Our target is adenosine monophosphate-protein transferase SoFic.

Target sequence: MLNGIEQISKETIVLIAKIRELIFEYKNLLRDNYKFYSQDLLNNLFKHPYTKIEFIERDLGISRITAAKYLNELAKGGLLKKQKLGTGNYYINERLMNLLTMKE
Starting nanobody, our first baseline, with each chain numbered sequentially as shown: QVQLQESGGGLVQPGGSLRLSCAASGSFEKDFRMGWYRQAPGKQREQVATISQDGDIYYADSVKGRFTISRDNAKNTVYLQMNSLKPEDTAVYYCNALHQISKTYVTMSWGQGTQVTVSS

Backbone model:
Amino acid sequence: MLNGIEQISKETIVLIAKIRELIFEYKNLLRDNYKFYSQDLLNNLFKHPYTKIEFIERDLGISRITAAKYLNELAKGGLLKKQKLGTGNYYINERLMNLLTMKE
Amino acid sequence: QVQLQESGGGLVQPGGSLRLSCAASGSFEKDFRMGWYRQAPGKQREQVATISQDGDIYYADSVKGRFTISRDNAKNTVYLQMNSLKPEDTAVYYCNALHQISKTYVTMSWGQGTQVTVSS
């Protein structure tokens, strides 16, 4: 019982550290390669392992056309993967999704 | 929950072919995208090919023209035909499904993986 709880806590600490490393890497990539970089954009890309144009429009308070431009440029640059699911497009932070959903 | 079962991996010589299959079962419904990722030793997992329920297809540049993904919606099964295999295609291949768990949230489900080894 106690050992299982301790092991879960250690695994969570390692996961958090991996996520923090990934955020730092994305911050550098975004800041160095995209004029539209902002901390709000970076934070939004890590709120969930996916986003949509409507989420960016709503959360950053920018137009739909501008939000689509940002997300499509990030997908072209490999930081997100654009995936059709049902009738909509999702922009997946694959490295974050993999960290959160895979057993390693 | 979604269960994914891969089959069809193995050892093959360069230039050879393999066909992978992945059958999906469980409680997900119409809003999902299935496909294949692969992970070679010491590398990060990478997307290979995906196909949506209505037939929208993605291929990684490294496999275009050599791999073909297809889907049987009646069986909830996807297939990956891999032709002209190269040593650099050696990896564990994972079936995955990108699907909704609510109106606004998505997640991925993964199979256990099947080994593909291309060596002379």

The structures and outcomes here are all computed rather than measured, so real binding effects may differ from what these model predictions suggest.

Design 1: D54F and T104P

We begin with two mutations together. D54 sits in CDR2, where its negative charge forms a salt bridge with the target's K84. T104 is in CDR3, and its backbone hydrogen-bonds to the target's Y50. The pair is a much poorer predicted binder, so the baseline stays. The model finds no pose it trusts, which leaves no new contacts to read. Phenylalanine cannot replace a negative charge facing a lysine, and proline stiffens the loop; either could be to blame, and this design cannot separate them.

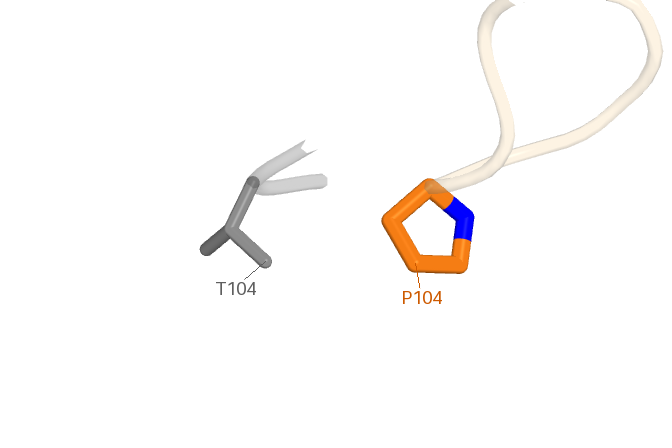
T104P laid onto the earlier design's pose, old side chain gray and new one orange; no target residue, blue in these close-ups, is near enough to be drawn. In every panel, a dashed line is a polar contact in that particular model; some don't hold up in repeat predictions, and the text doesn't count them.

Design 2: V106Q

Next comes V106, in CDR3. Its small greasy side chain packs against Y50, L85 and Y90 of the target. The mutation to glutamine brings a large predicted loss, and the starting design remains the baseline. Again the model settles on no reliable placement, so we have no replacement contacts to compare. A likely reason is polarity: glutamine puts an amide where valine had offered a purely nonpolar surface to the target's leucine and tyrosines.

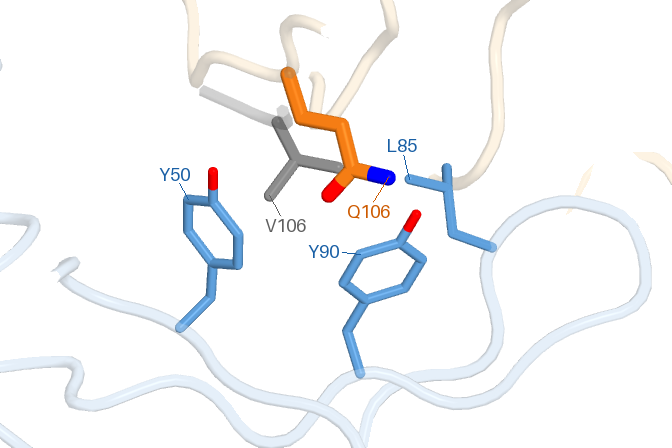
V106Q laid onto the earlier design's pose, with target residues Y50, L85 and Y90.

Design 3: Q100F

Still in CDR3, Q100 hydrogen-bonds to the target's Y90. The mutation swaps its slim, polar side chain for an aromatic ring. In silico, the new design underperforms by a wide margin, and we keep the baseline. No dependable pose comes back, so the ring's actual surroundings are unknown. Perhaps phenylalanine is simply too bulky for the space that glutamine occupied.

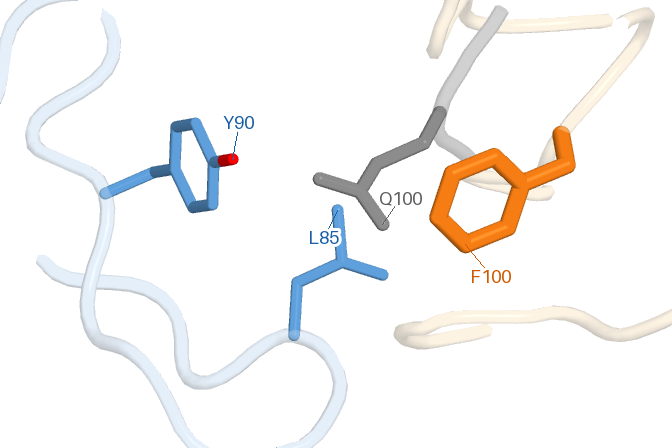
Q100F laid onto the earlier design's pose, with target residues L85 and Y90.

Design 4: Y105I

Y105, also in CDR3, packs on the target's H48 and Y50. Isoleucine removes the aromatic ring but stays hydrophobic. The prediction hardly moves: this design is expected to bind about as well as the baseline, which is not replaced.

I105 makes only marginal contact with the target's Y50 and Y90. Elsewhere, the binder's R33 gains a salt bridge with the target's E94 while coming near the like-charged K81, and Q47 hydrogen-bonds to K81. In exchange, R33 loses its hydrogen bond to the backbone of K84, Y37 no longer packs on E94, and Q44 loses its hydrogen bond to R95. These gains and losses may roughly cancel.

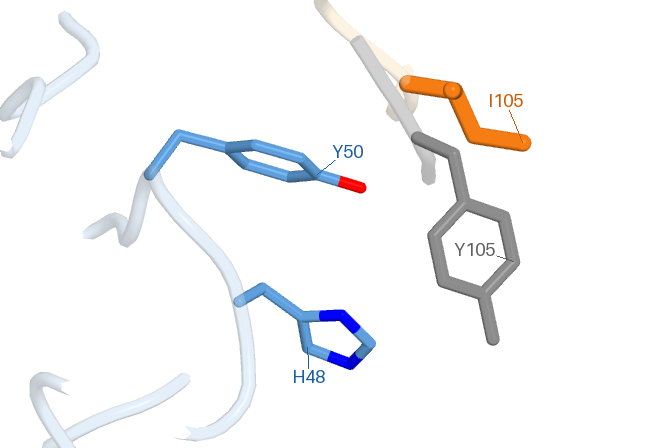
Y105I, with target residues H48 and Y50.

Design 5: T104G

We return to position 104, this time alone. In the baseline, still the starting design, the threonine's backbone hydrogen-bonds to the target's Y50. Glycine strips away the side chain. The result is a predicted gain, and T104G becomes the new baseline.

The backbone hydrogen bond to Y50 survives. R33 again pairs with the target's E94 near K81, while the same three contacts as in the previous design are lost. Since that rearrangement came with no gain there, it is a weak explanation here. Glycine's small size and flexibility may let the loop settle more easily.

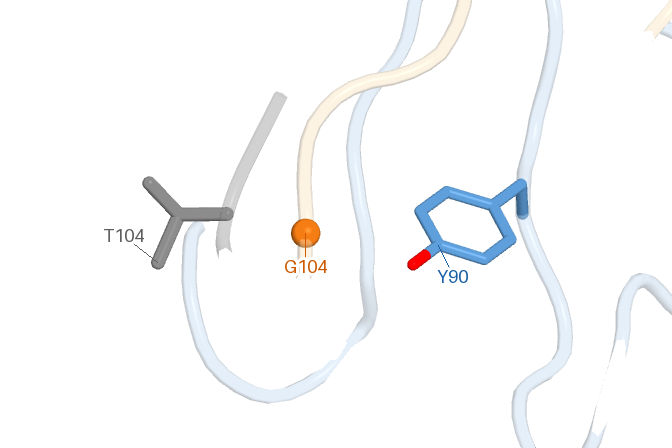
T104G, with target residue Y90.

Design 6: F32I

F32 lies in CDR1 and only grazes the target's L85. The mutation replaces its ring with a branched aliphatic side chain. Despite that modest starting contact, the design is predicted to impair binding severely, and the T104G baseline holds.

Here we do get contacts to read. I32 packs on the target's Q83 and L85, and the binder's K30 joins it at L85. But L98 and V106 both lose their packing on L85, and D31 loses its contact with G86. The likely problem is that isoleucine gains its place at L85 at the expense of the CDR3 residues.

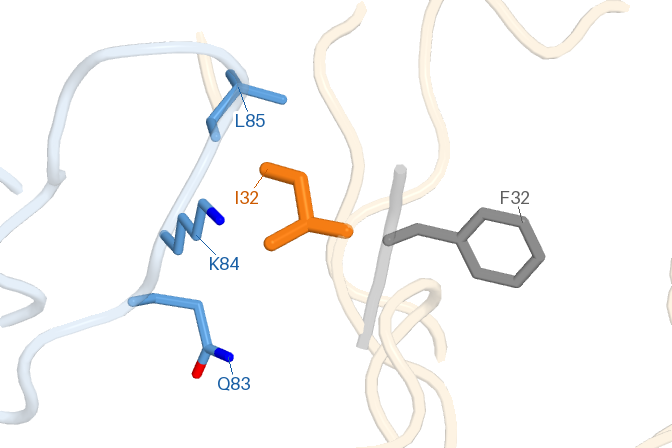
F32I, with target residues Q83, K84 and L85.

Design 7: V106T

Back to V106, which packs on the target's Y50, L85 and Y90. Threonine is close to valine in size, so this mutation mostly tests polarity. It is a far poorer predicted binder, and the baseline is unchanged. The model offers no convincing pose, hence no new contacts. Taken with the glutamine variant, this suggests that a polar group is poorly tolerated here, even on a side chain of nearly the same size.

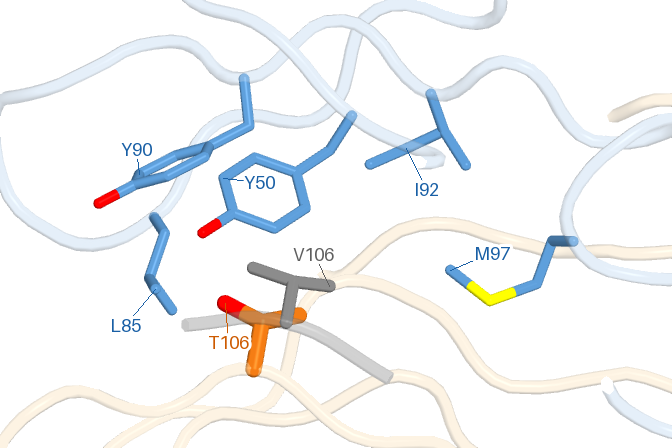
V106T, with target residues Y50, L85, Y90, I92 and M97.

Design 8: F32A and Q100L

Two mutations arrive together. F32, in CDR1, lightly touches the target's L85. Q100, in CDR3, hydrogen-bonds to Y90 and packs on it. This design outperforms the baseline in silico, and both mutations are carried forward alongside T104G.

A32 has no steady contact with the target. L100 gives up the hydrogen bond but packs on both L85 and Y90. Nearby, the binder's Q53 now packs on K84 and L85 and hydrogen-bonds to the backbone of G86. Leucine's nonpolar, flexible side chain seems to suit this greasy spot, though the pair was never split, so neither mutation can claim the gain.

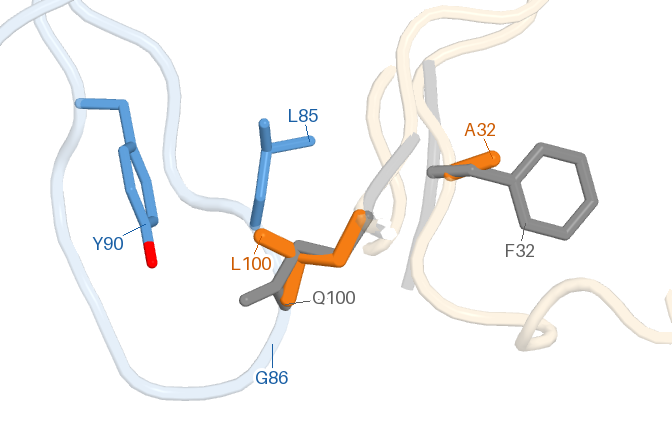
Q100L and F32A, with target residues L85, G86 and Y90.

Design 9: R33H

R33, in CDR1, forms a salt bridge with the target's E94 and packs on Q83, despite sitting close to the positively charged K81. Histidine is shorter and usually carries little charge. The mutation brings a large predicted loss, so the baseline with A32, L100 and G104 stands. No trustworthy pose emerges to show where H33 would go. The probable cost is the salt bridge with E94, which needs a dependable positive charge with enough reach.

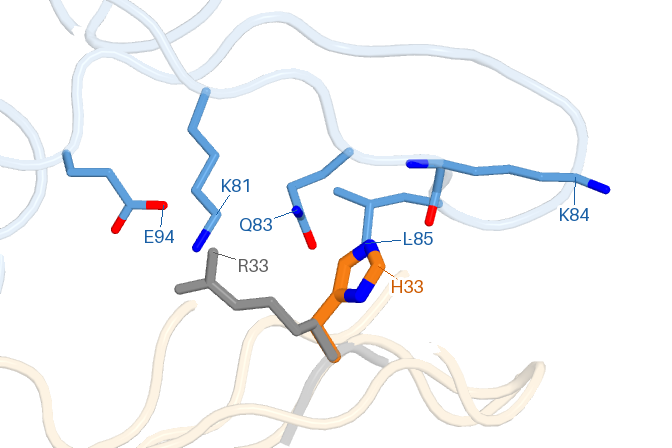
R33H laid onto the earlier design's pose, with target residues K81, Q83, K84, L85 and E94.

Design 10: Y105F

At position 105 in CDR3, the tyrosine now only brushes the target's Y50. Phenylalanine keeps the ring and drops the hydroxyl. Predicted binding is essentially unchanged, and the baseline is retained. F105 makes the same light contact with Y50, so the hydroxyl was probably contributing little.

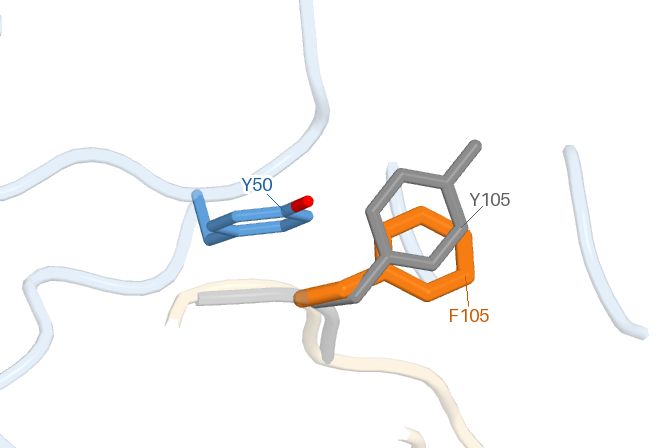
Y105F, with target residue Y50.

Design 11: D54E

D54, in CDR2, holds its salt bridge with the target's K84. Glutamate carries the same charge on a side chain one carbon longer. The two versions come out level in silico, and we leave the baseline alone. E54 forms the same salt bridge with K84. The negative charge appears to matter more than the exact length of the side chain.

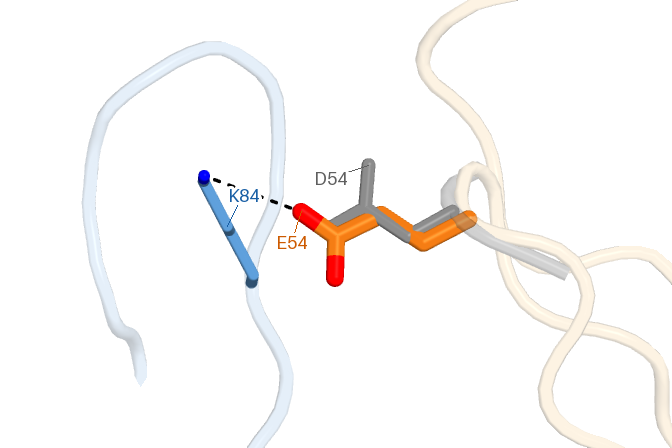
D54E, with target residue K84.

Design 12: L98E and Y105P

Now two CDR3 mutations at once. L98 packs on Q83, L85 and I92 of the target, while Y105 lies lightly against Y50. Together the changes are predicted to impair binding drastically, and the baseline survives. The model cannot place this design with confidence, so its contacts stay unknown. A negative charge in place of leucine, facing the target's L85 and I92, is a plausible cause, but proline's rigidity could also contribute.

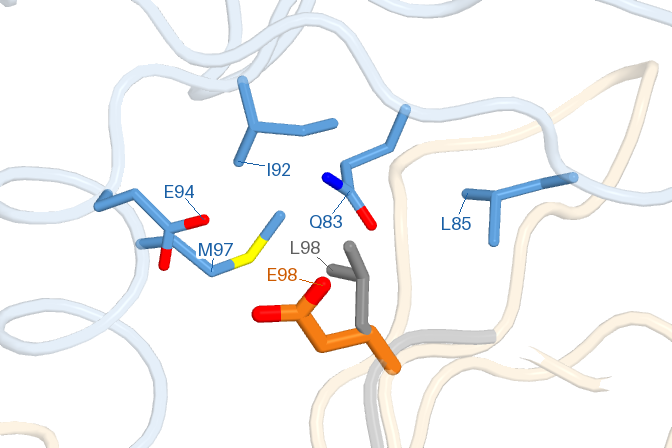
L98E laid onto the earlier design's pose, with target residues Q83, L85, I92, E94 and M97.

Design 13: R33F

R33 comes up again, with its salt bridge to the target's E94 and its packing on Q83. Phenylalanine is large but uncharged. This is a much poorer predicted binder, and the baseline is kept. As with histidine, no credible pose is found. Bulk alone does not seem to replace arginine; both failures fit the loss of a positive charge opposite E94.

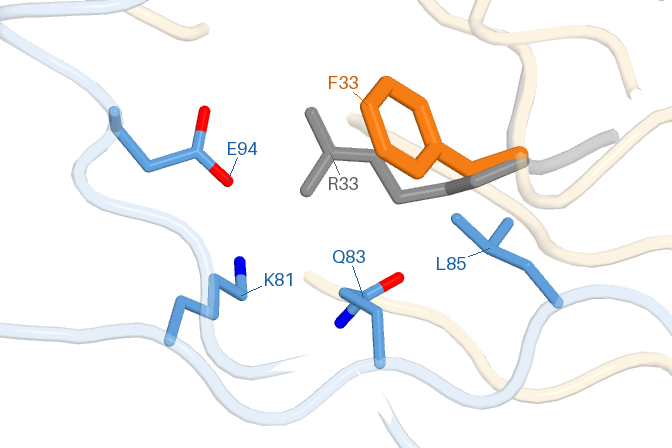
R33F laid onto the earlier design's pose, with target residues K81, Q83, L85 and E94.

Design 14: Y58F

Y58 sits in CDR2 and barely reaches the target's K81. The mutation removes only its hydroxyl. No meaningful change is predicted, and the baseline carries on. F58 keeps the same slight contact with K81, which suggests that the hydroxyl does little for binding.

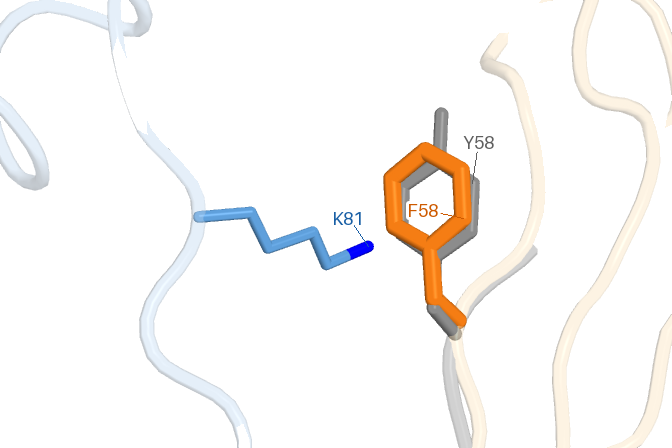
Y58F, with target residue K81.

Design 15: Y105R

Position 105 returns, its tyrosine still resting lightly on the target's Y50. Arginine exchanges the aromatic ring for a long, positively charged side chain. The design is predicted to improve binding, and Y105R joins the baseline. Yet R105 touches Y50 no more than tyrosine did, and no other contact changes. The contacts do not explain this gain.

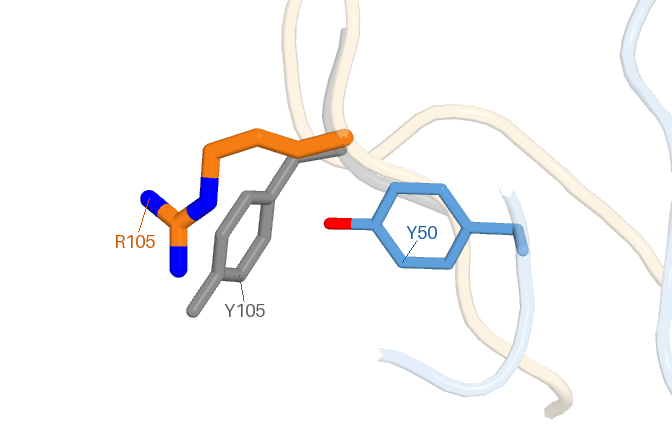
Y105R, with target residue Y50.

Design 16: K103T

K103, in CDR3, makes slight contact with the target's Y90. Threonine is shorter and uncharged. The new design performs on a par with the baseline in silico, and so is not adopted. T103 touches Y90 just as lightly, although the binder's R33 loses its packing on Q83. The lysine's charge and length seem to add little at this spot.

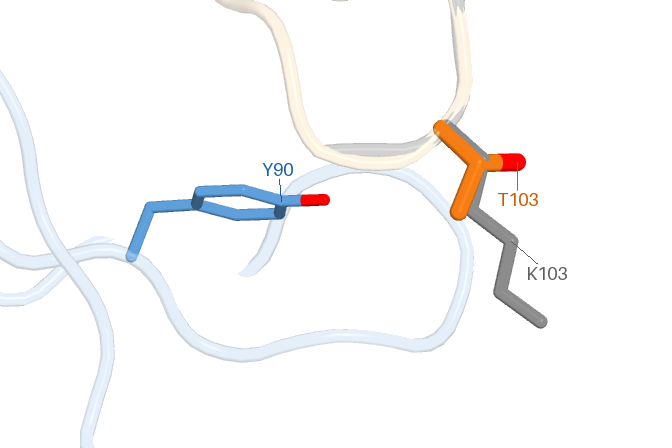
K103T, with target residue Y90.

Design 17: L100D and G104R

Two mutations now revisit positions altered earlier. L100 packs on the target's L85 and Y90, and the backbone of G104 hydrogen-bonds to Y90. The pair shows a clear predicted loss, so the baseline keeps L100 and G104.

D100 hydrogen-bonds to Y90 and packs on it, but its contact with L85 is gone. R104 keeps the backbone hydrogen bond and adds a salt bridge with the target's E54, though it also sits near the like-charged R58. R33 gains a hydrogen bond to Q83. Extra polar contacts evidently do not make up the deficit; losing leucine's packing on L85 may be part of it, but the two mutations are not separated.

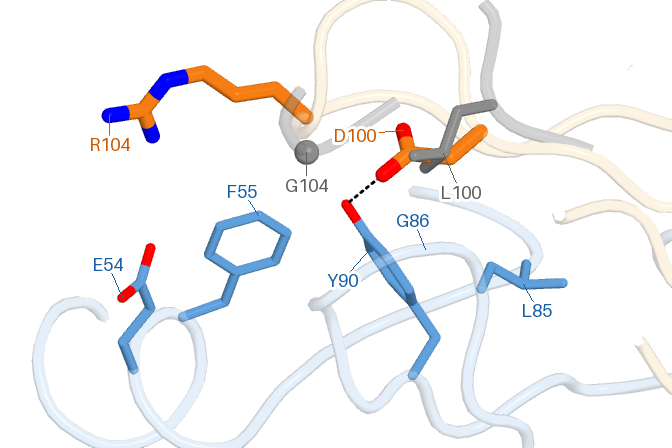
G104R and L100D, with target residues E54, F55, L85, G86 and Y90.

Design 18: D54W and R105K

The last pair joins CDR2 and CDR3. D54 forms its salt bridge with the target's K84, and R105 lightly touches Y50. The combination falls far below the baseline in silico and is dropped. With no pose to rely on, the new contacts cannot be described. Tryptophan removes the negative charge opposite K84, the likelier source of trouble, since lysine at least preserves the charge at 105. That remains an inference from a joint change.

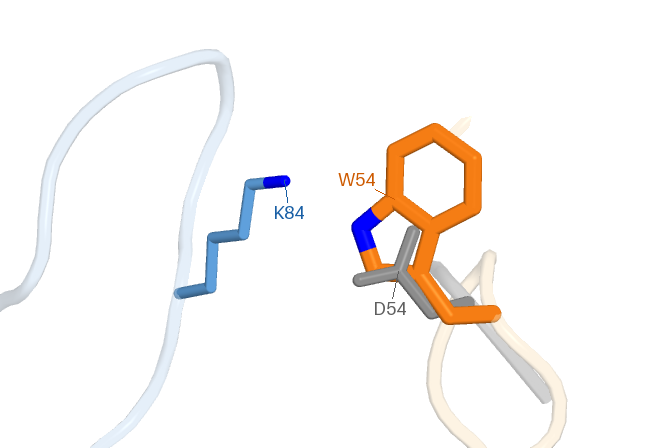
D54W laid onto the earlier design's pose, with target residue K84.

The final design

The overall best is the baseline set by Y105R. It carries F32A, Q100L, T104G and Y105R, and is a far better predicted binder than the starting nanobody, with a confidently modelled interface.

Final sequence: QVQLQESGGGLVQPGGSLRLSCAASGSFEKDARMGWYRQAPGKQREQVATISQDGDIYYADSVKGRFTISRDNAKNTVYLQMNSLKPEDTAVYYCNALHLISKGRVTMSWGQGTQVTVSS

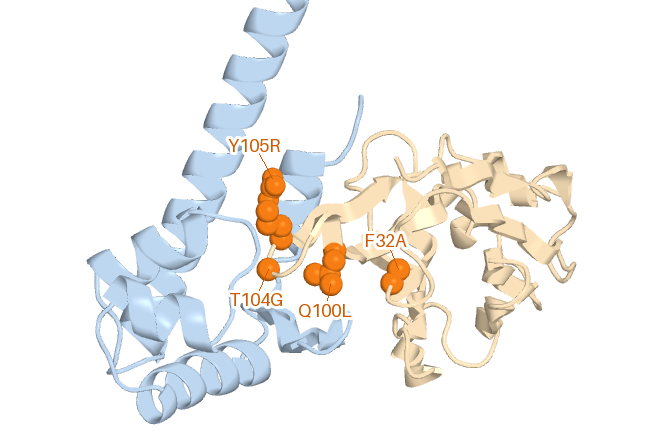
The whole final complex, target pale blue and binder pale orange, with the side chains that differ from the start shown as orange spheres.

What this target wants from a binder

The predictions favor a greasy center with well-placed charges around it. The target's L85, Y90 and I92, with Y50 and M97 close by, call for nonpolar side chains from CDR3. Valine at 106 is the clearest case, since both polar replacements fail badly. Leucine at 98 fits the same picture, though its glutamate variant was tested only alongside a proline at 105. At 100, leucine appears in the best design, while phenylalanine fails in the original background; leucine's own share of the gain is unproven.

Around that center, charge should match charge. Position 33 wants arginine, facing the target's E94. Position 54 wants an acid facing K84: aspartate and glutamate do equally well, while the aromatic replacements appear only in failed pairs.

Glycine at 104 is favored on its own evidence; proline and arginine there were each tried only within losing pairs. At 32, avoid isoleucine, which crowds L85; alanine is acceptable together with L100.

The edge is more forgiving. Position 105 tolerates tyrosine, phenylalanine or isoleucine, and arginine is predicted to be better for reasons the contacts do not show. Small changes at 58 and 103 scarcely matter. W110, M108, R45 and Y37 also touch the target in the final model, but none was varied, so their importance remains untested.